# Fitting a nanobody to the helical face of TnpV

The site on the TnpV protein from Bacillota posed a problem of mixed chemistry. Its helices displayed methionines, branched hydrocarbons and a tryptophan among charged and amide side chains, so a binder had to cover oily surface without stranding polar groups. All structures and binding outcomes here were computed, not measured.

Target sequence: MKELTYNQVGDYLMPNLKAEEPIFNSRYARMRYNYLKTNYPAHLLALKAKNKLNKHLKTVNQEAMQKIEILMEELLKKQPAPDKETHQMKWVQHMNKLKAQAEEIILKEIIYN

Starting nanobody: EVQLVESGGGVVQPGGSLRLSCAASGFELYEAMMSWVRQAPGKGPEWVSSIMFGDFGPLYADSVKGRFTISRDNSKNTLYLQMNSLRPEDTALYYCARDLDGNLLGGFKVSSQGTLVTVSS

Here is the predicted structure of the unmutated complex.
């Protein structure tokens, strides 16, 4: 969130907020929000109006993080990494490559669905 | 609100040890790729160490391998840097940073004051 417009007085957010604002705590939550905003604006508005947007984004992010860990373990079994101690930069490149492969699946199955 | 607060710096003699802490709030530390970066007086930032999600890591700059250990405690949402066998060239302002694009060593945002480590006899 580049700008926060809520009016906070002590322990209250002012009730002029009709719709929940997104919390961009993680990359996958932000990607899901942008996907809904672009492709399903009526659904996004409904989630905001029901005060369920941030719970939805958090749930999607948690599912994506659980899945990416599983995919990384499976990909590493098939494509073992070089030795981290002696070839650290090649290890980094390998891990980023596998993460990109896993992320492609995550985006298709969880984020852009 | 995302916040990172470093602590644990101080003055220590060569050969000594310090443990730096980085308390995170506003996000879950275990989901992020985190780094320690230092900046010595009159020099540019230098990457020190990183940790990846899911226990895929840690990584160290050659200058600190064998002496420094990065770790995290997910229950306290805190990142640590254990620094042993400190040398005068380790003198720097140390920051923790969250990786911006989700790629290891791809880039990071420093939005904290850091903690000063001075190694001098």
């Amino acid at each position: 969130m580049k700008e926060l417009t809520y009016n906070q007085v002590g322990d209250y957010l002012m009730p002029n907020l009709k719709a929940e604002e997104p919390i961009f705590n993680s990359r996958y939550a932000r990607m899901r929000y942008n996907y809904l905003k672009t492709n399903y604006p009526a659904h996004l508005l409904a989630l905001k109006a029901k005060n369920k947007l941030n719970k939805h984004l958090k749930t999607v992010n948690q599912e994506a993080m659980q899945k990416i860990e599983i995919l990384m373990e499976e990909l590493l079994k098939k494509q073992p990494a070089p030795d981290k101690e002696t070839h650290q930069m090649k290890w980094v490149q390998h891990m980023n490559k596998l993460k990109a492969q896993a992320e492609e699946i995550i985006l298709k199955e969880i984020i852009y669905n | 609100e995302v916040q990172l607060v470093e602590s644990g710096g101080g003055v220590v003699q060569p050969g000594g040890s310090l443990r730096l802490s980085c308390a995170a709030s506003g996000f879950e530390l275990y989901e992020a790729m985190m780094s320690w970066v230092r900046q010595a007086p009159g020099k540019g930032p230098e990457w020190v160490s990183s940790i990846m999600f899911g226990d895929f890591g840690p990584l160290y700059a050659d200058s600190v391998k064998g002496r420094f250990t990065i770790s995290r405690d997910n229950s306290k949402n805190t990142l640590y840097l254990q620094m042993n066998s400190l040398r005068p060239e380790d003198t720097a302002l140390y920051y923790c940073a969250r990786d911006l694009d989700g790629n290891l060593l791809g880039g990071f945002k420093v939005s904290s004051q850091g903690t000063l480590v001075t190694v001098s006899s």

Numbering is sequential along each chain and follows no antibody scheme. Every edit was made to the binder, in or beside its loops CDR1, CDR2 and CDR3. Each variant was built from the baseline, the best design so far, and compared with it.

## Tyr30Phe and Phe56Ile

There was reason to expect that Tyr30Phe with Phe56Ile weakened binding. In CDR1, Tyr30 had no lasting contact, whereas Phe56 in CDR2 had rested against target Met72, Leu76 and Met95. The variant could not be placed reliably. Losing that broad ring was the likelier cause, although the edits were not separated.

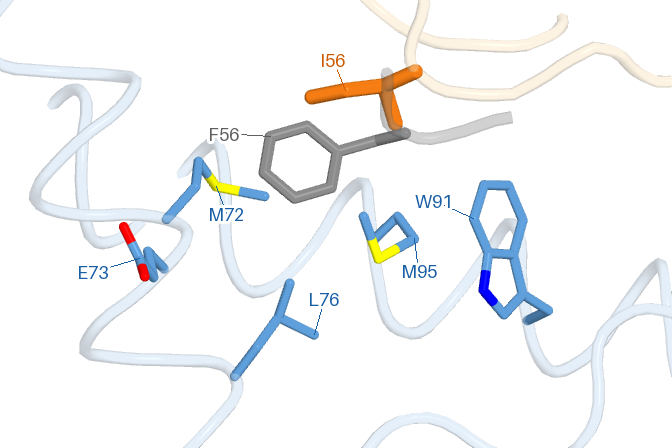
Phe56Ile, with the old side chain gray, the new one orange, and target residues including Met72, Leu76 and Met95 blue. In every panel, a dashed line is a polar contact in that particular model; the text follows the consensus of the predictions, so the two can differ.

## Phe53Tyr and Phe56Glu

Against the baseline, the Phe53Tyr and Phe56Glu variant was predicted to bind more weakly. Phe53 in CDR2 had lain against target Met65, Ile68 and Lys99. Both edits brought polarity to largely oily surfaces, where shedding water is costly, and either might explain why no dependable pose emerged.

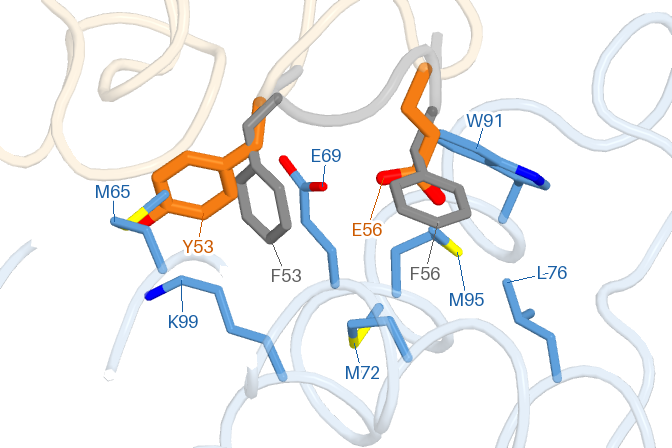
Phe53Tyr and Phe56Glu overlaid on the earlier pose, near target Met65, Met72 and Met95.

## Leu59Lys

The bottom line on Leu59Lys was poorer predicted binding. Leu59, just beyond CDR2, had nestled among target Lys84, Gln88, Trp91 and Val92. Lysine gave no convincing complex, perhaps because its charge suited neither the hydrophobic residues nor the neighbouring target lysine.

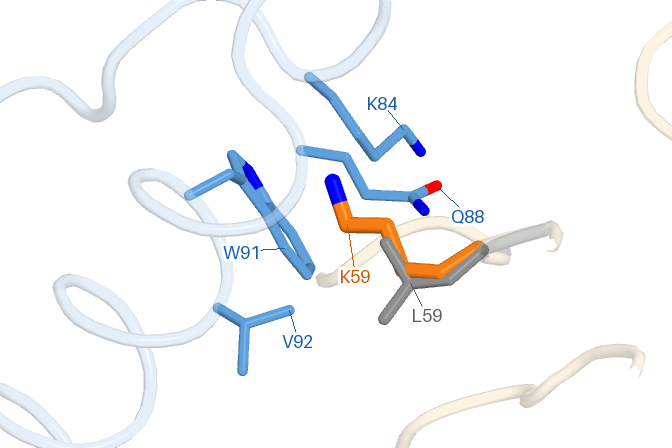
Leu59Lys overlaid on the earlier pose, near target Lys84, Trp91 and Val92.

## Leu59Ile and Leu100Ala

The computed outcome of Leu59Ile with Leu100Ala was a gain in binding. Ile59 kept target Lys84, Gln88 and Trp91 but lost Val92, while CDR3 position 100 had no persistent partner before or after. These contacts did not explain the gain or single out either edit. Both entered the baseline.

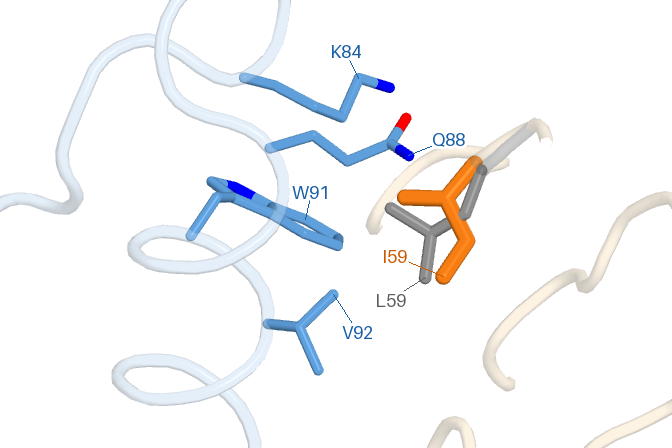
Leu59Ile near target Gln88 and Trp91, with the old binder overlaid on the new pose.

## Phe53Leu and Asp101Ser

Phe53Leu with Asp101Ser was expected to make binding much weaker. In this baseline, Phe53 met target Met72 and Lys99, while Asp101 in CDR3 had no stable contact. The variant's placement was uncertain. Leucine may have been a poor substitute for a flat ring, but Asp101Ser could also have contributed.

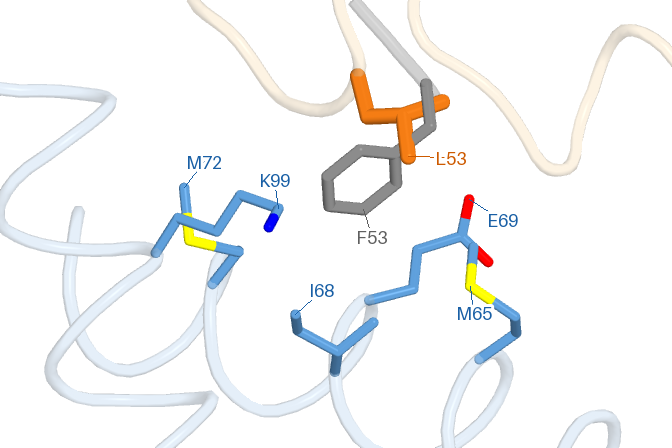
Phe53Leu overlaid on the earlier pose, near target Met72 and Lys99.

## Pro58Tyr

Compared with the baseline, Pro58Tyr was modelled to bind far more tightly. At the end of CDR2, the proline backbone had hydrogen-bonded to target Lys84, whereas tyrosine only grazed Lys84 and Trp91. Such light contact did not account for the gain, though releasing proline's backbone constraint may have helped. Tyr58 was carried forward.

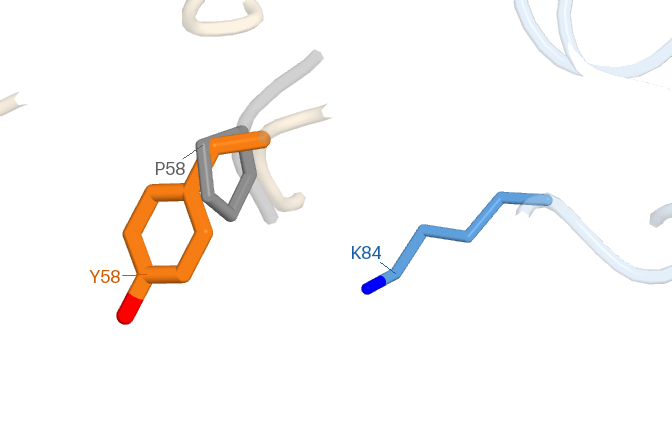
Pro58Tyr beside target Lys84.

## Leu104Gly

For Leu104Gly, the prediction came down to poorer binding. Leu104 in CDR3 had leaned on target Met89, and glycine held no steady contact. Binder Tyr58 gained a backbone hydrogen bond to target Lys84, apparently too little to offset lost hydrophobic contact or a looser loop.

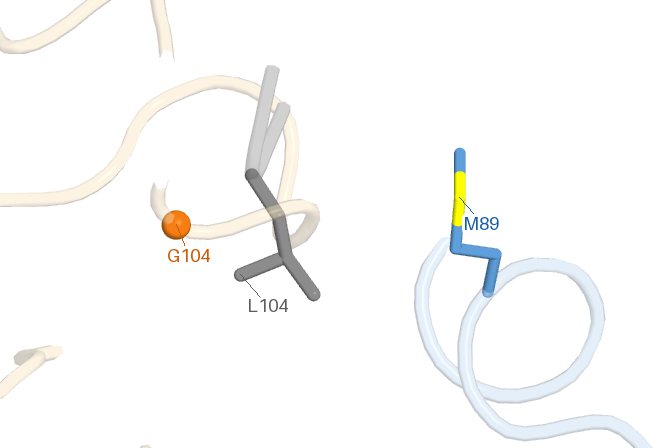
Leu104Gly beside target Met89.

## Gly102Arg

The outcome of Gly102Arg was a predicted loss of binding. Gly102 in CDR3 had brushed target Val92 and Asn96. The variant adopted a different pose with its arginine against target Arg30, a pairing of positive charges that was probably unfavourable.

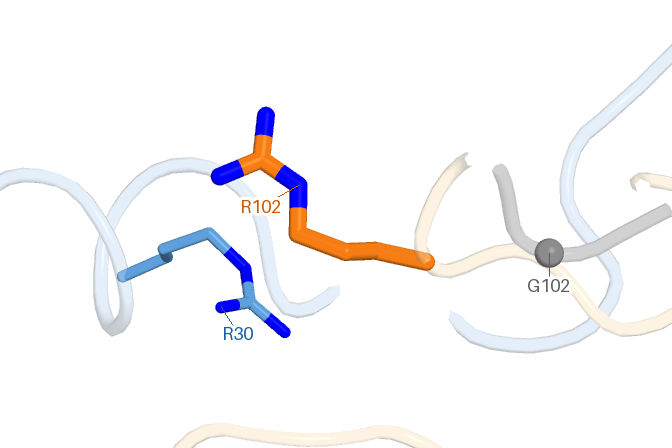
Gly102Arg near target Arg30, with the old binder overlaid on the new pose.

## Glu28Ser

There was reason to expect that Glu28Ser left binding about the same. Glu28 in CDR1 had rested on target Asn25 and Ser26, whereas serine formed a hydrogen bond with Asn25, backbone to backbone. The exchange seemed roughly even, and the baseline kept Glu28.

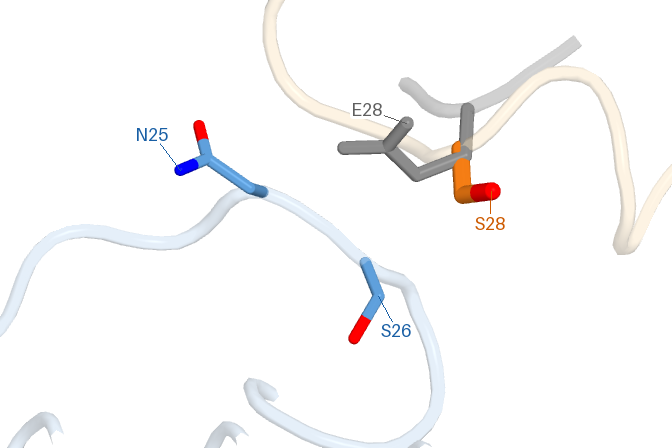
Glu28Ser beside target Asn25 and Ser26.

## Glu28His and Phe53Lys

Relative to the baseline, Glu28His with Phe53Lys was predicted to bind far more weakly. No reliable pose remained to show Glu28's former contacts with target Asn25 and Ser26, or Phe53's with Met72 and Lys99. Replacing a ring with a positive charge near target Lys99 was a plausible cause, though not an isolated one.

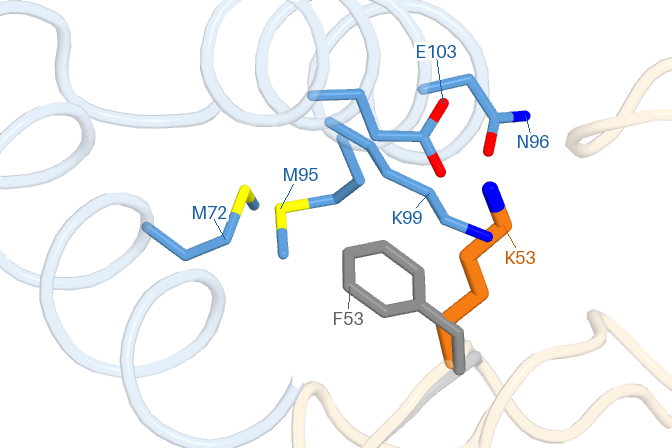
Phe53Lys overlaid on the earlier pose, near target Met72 and Lys99.

## Gly26Leu and Glu31Asp

The bottom line on Gly26Leu with Glu31Asp was essentially unchanged predicted binding. In CDR1, position 26 traded faint contact with target Asn25 and Arg30 for faint contact with Phe24. Position 31 lost its hydrogen bond to the target Arg27 backbone, gained contact with Met65, and kept its own backbone bond to Lys99. Neither edit was retained.

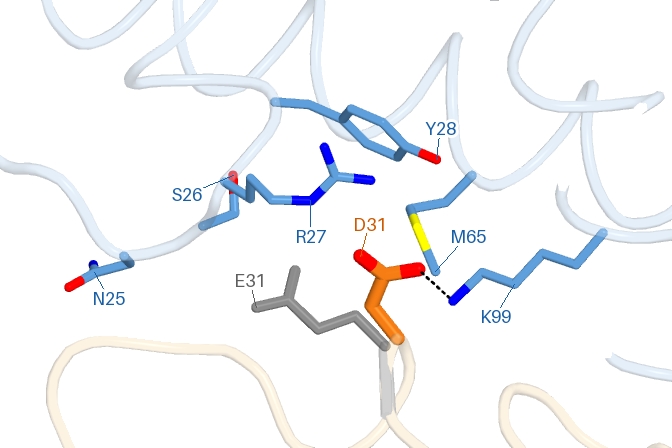
Glu31Asp near target Arg27, Met65 and Lys99.

## Gly57Arg

Gly57Arg resulted in a large computed loss of binding. Gly57 in CDR2 had only skimmed target Trp91, and arginine left the complex poorly defined. The loop may have needed glycine's small size or its access to unusual backbone angles.

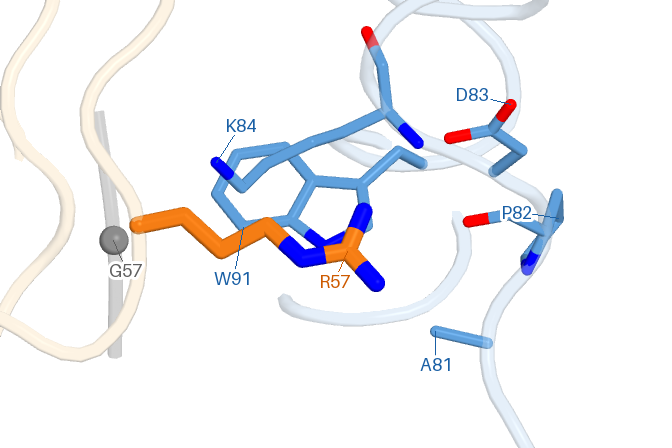
Gly57Arg overlaid on the earlier pose, near target Lys84 and Trp91.

## Met33Thr

Met33Thr was expected to strengthen binding. Met33 in CDR1 had touched target Val92, while threonine had no lasting partner and the pose shifted. Binder Glu31 gained a hydrogen bond to target Asn61, and binder Met52 and Phe53 reached target Lys99 and Ile68, respectively. Binder Glu28 left target Asn25 and Ser26, and binder Tyr30 left target Met65. The shorter side chain perhaps let its neighbours settle better. Thr33 joined the baseline.

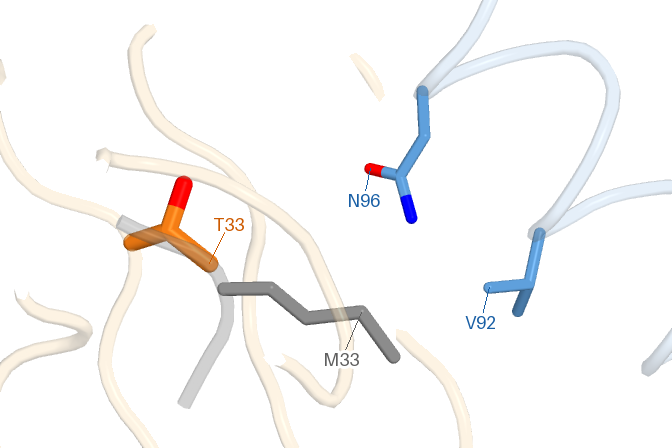
Met33Thr near target Val92 and Asn96.

## Phe53Ile

Set against this baseline, Phe53Ile was modelled to bind much more weakly. Phe53 had pressed against target Ile68 and Lys99, and isoleucine yielded no trustworthy pose. This single edit suggested that hydrophobicity alone was insufficient, and that the ring's shape or reach mattered.

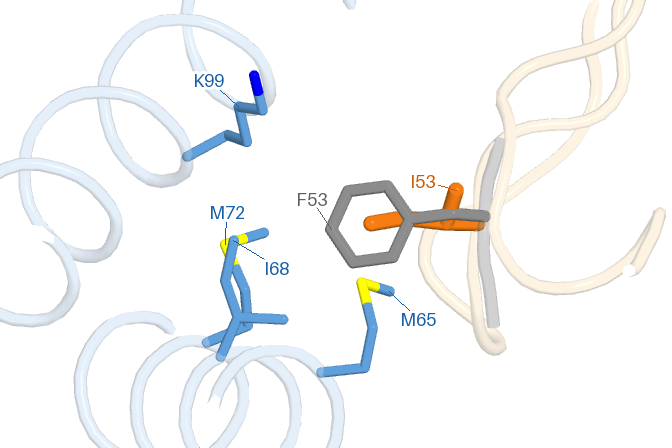
Phe53Ile overlaid on the earlier pose, near target Ile68 and Lys99.

## Leu104His

The verdict on Leu104His was far poorer predicted binding. Leu104 had covered target Trp91 and Val92, with its backbone hydrogen-bonded to Asn96. Histidine instead met target Met1 in a different pose, suggesting that the polar ring fitted the original hydrophobic patch badly.

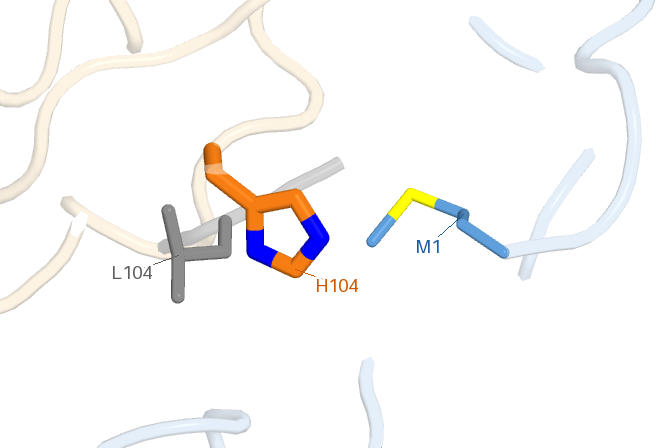
Leu104His near target Met1, with the old binder overlaid on the new pose.

## Ile59Leu and Asn103Arg

The outcome of Ile59Leu with Asn103Arg was a large predicted loss of binding. Ile59 had contacted target Gln88, Trp91 and Val92, while Asn103 in CDR3 lay against target Asn96 and hydrogen-bonded to Lys99. The variant had no credible placement. Because Leu59 had supported a pose earlier, arginine near target Lys99 was the stronger suspect, though it was not tested alone.

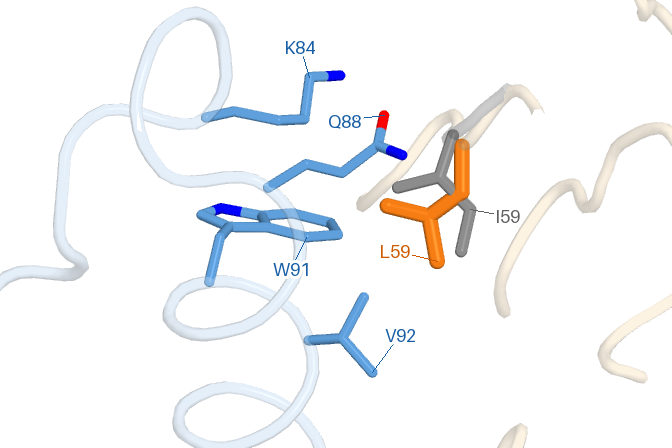
Ile59Leu overlaid on the earlier pose, near target Gln88, Trp91 and Val92.

## Ile59Thr

There was reason to expect much weaker binding from Ile59Thr. Isoleucine's contacts with target Gln88, Trp91 and Val92 gave way to a glancing touch on Ile23 in another pose. Threonine kept the branching but was smaller and more polar, which pointed to a need for hydrocarbon bulk.

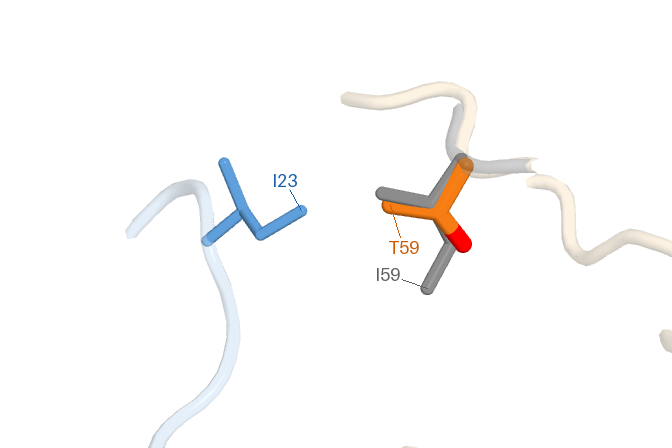
Ile59Thr near target Ile23, with the old binder overlaid on the new pose.

## Tyr58Thr

Versus the baseline, Tyr58Thr was computed to bind far more weakly. The backbone hydrogen bond to target Lys84 survived, but the pose shifted. Binder Glu31 lost its bond to target Asn61, and binder Met52 left target Met95 and Lys99. Simply avoiding proline thus seemed insufficient, and tyrosine may have helped position the loop.

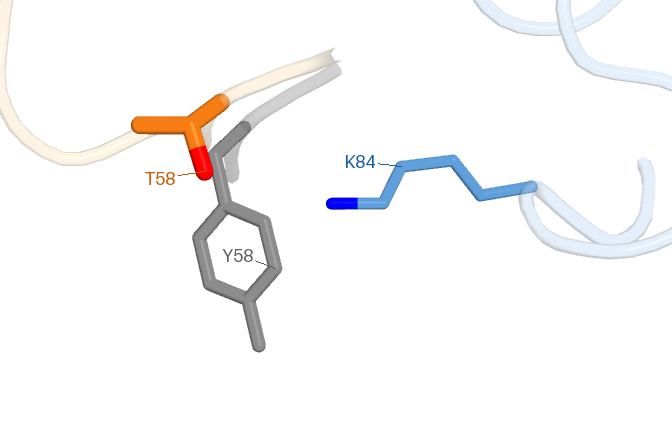
Tyr58Thr beside target Lys84.

## What the target wanted

The best design was the Met33Thr variant, which also carried Pro58Tyr, Leu59Ile and Leu100Ala. It had a confidently modelled interface and far better predicted binding than the start.

Final nanobody: EVQLVESGGGVVQPGGSLRLSCAASGFELYEATMSWVRQAPGKGPEWVSSIMFGDFGYIYADSVKGRFTISRDNSKNTLYLQMNSLRPEDTALYYCARDADGNLLGGFKVSSQGTLVTVSS

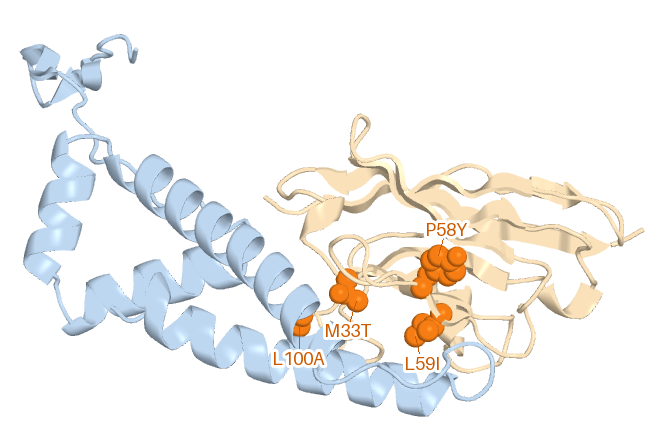
The final complex, with the target pale blue, the binder pale orange, and side chains that differ from the start as orange spheres.

The predictions favoured well-shaped hydrophobic cover for the target's helices. Binder Phe53 supplied a ring against target Ile68 and Lys99, and Phe56 another across Met72, Leu76 and Met95, although position 56 was only edited alongside other positions. Binder Ile59 and Leu104 supplied branched hydrocarbon over target Trp91 and Val92. Binder Met52 and Leu105 added contact but were never varied.

Around that core, binder Glu31 and Asn103 hydrogen-bonded to target Asn61 and Lys99, respectively. The predictions also favoured binder Tyr58, Gly57 and Thr33, probably for how they seated the loops, while positions 26, 28 and 31 tolerated the edits tried. They argued against smaller or more polar core side chains, and against arginine in place of binder Gly57 or Gly102.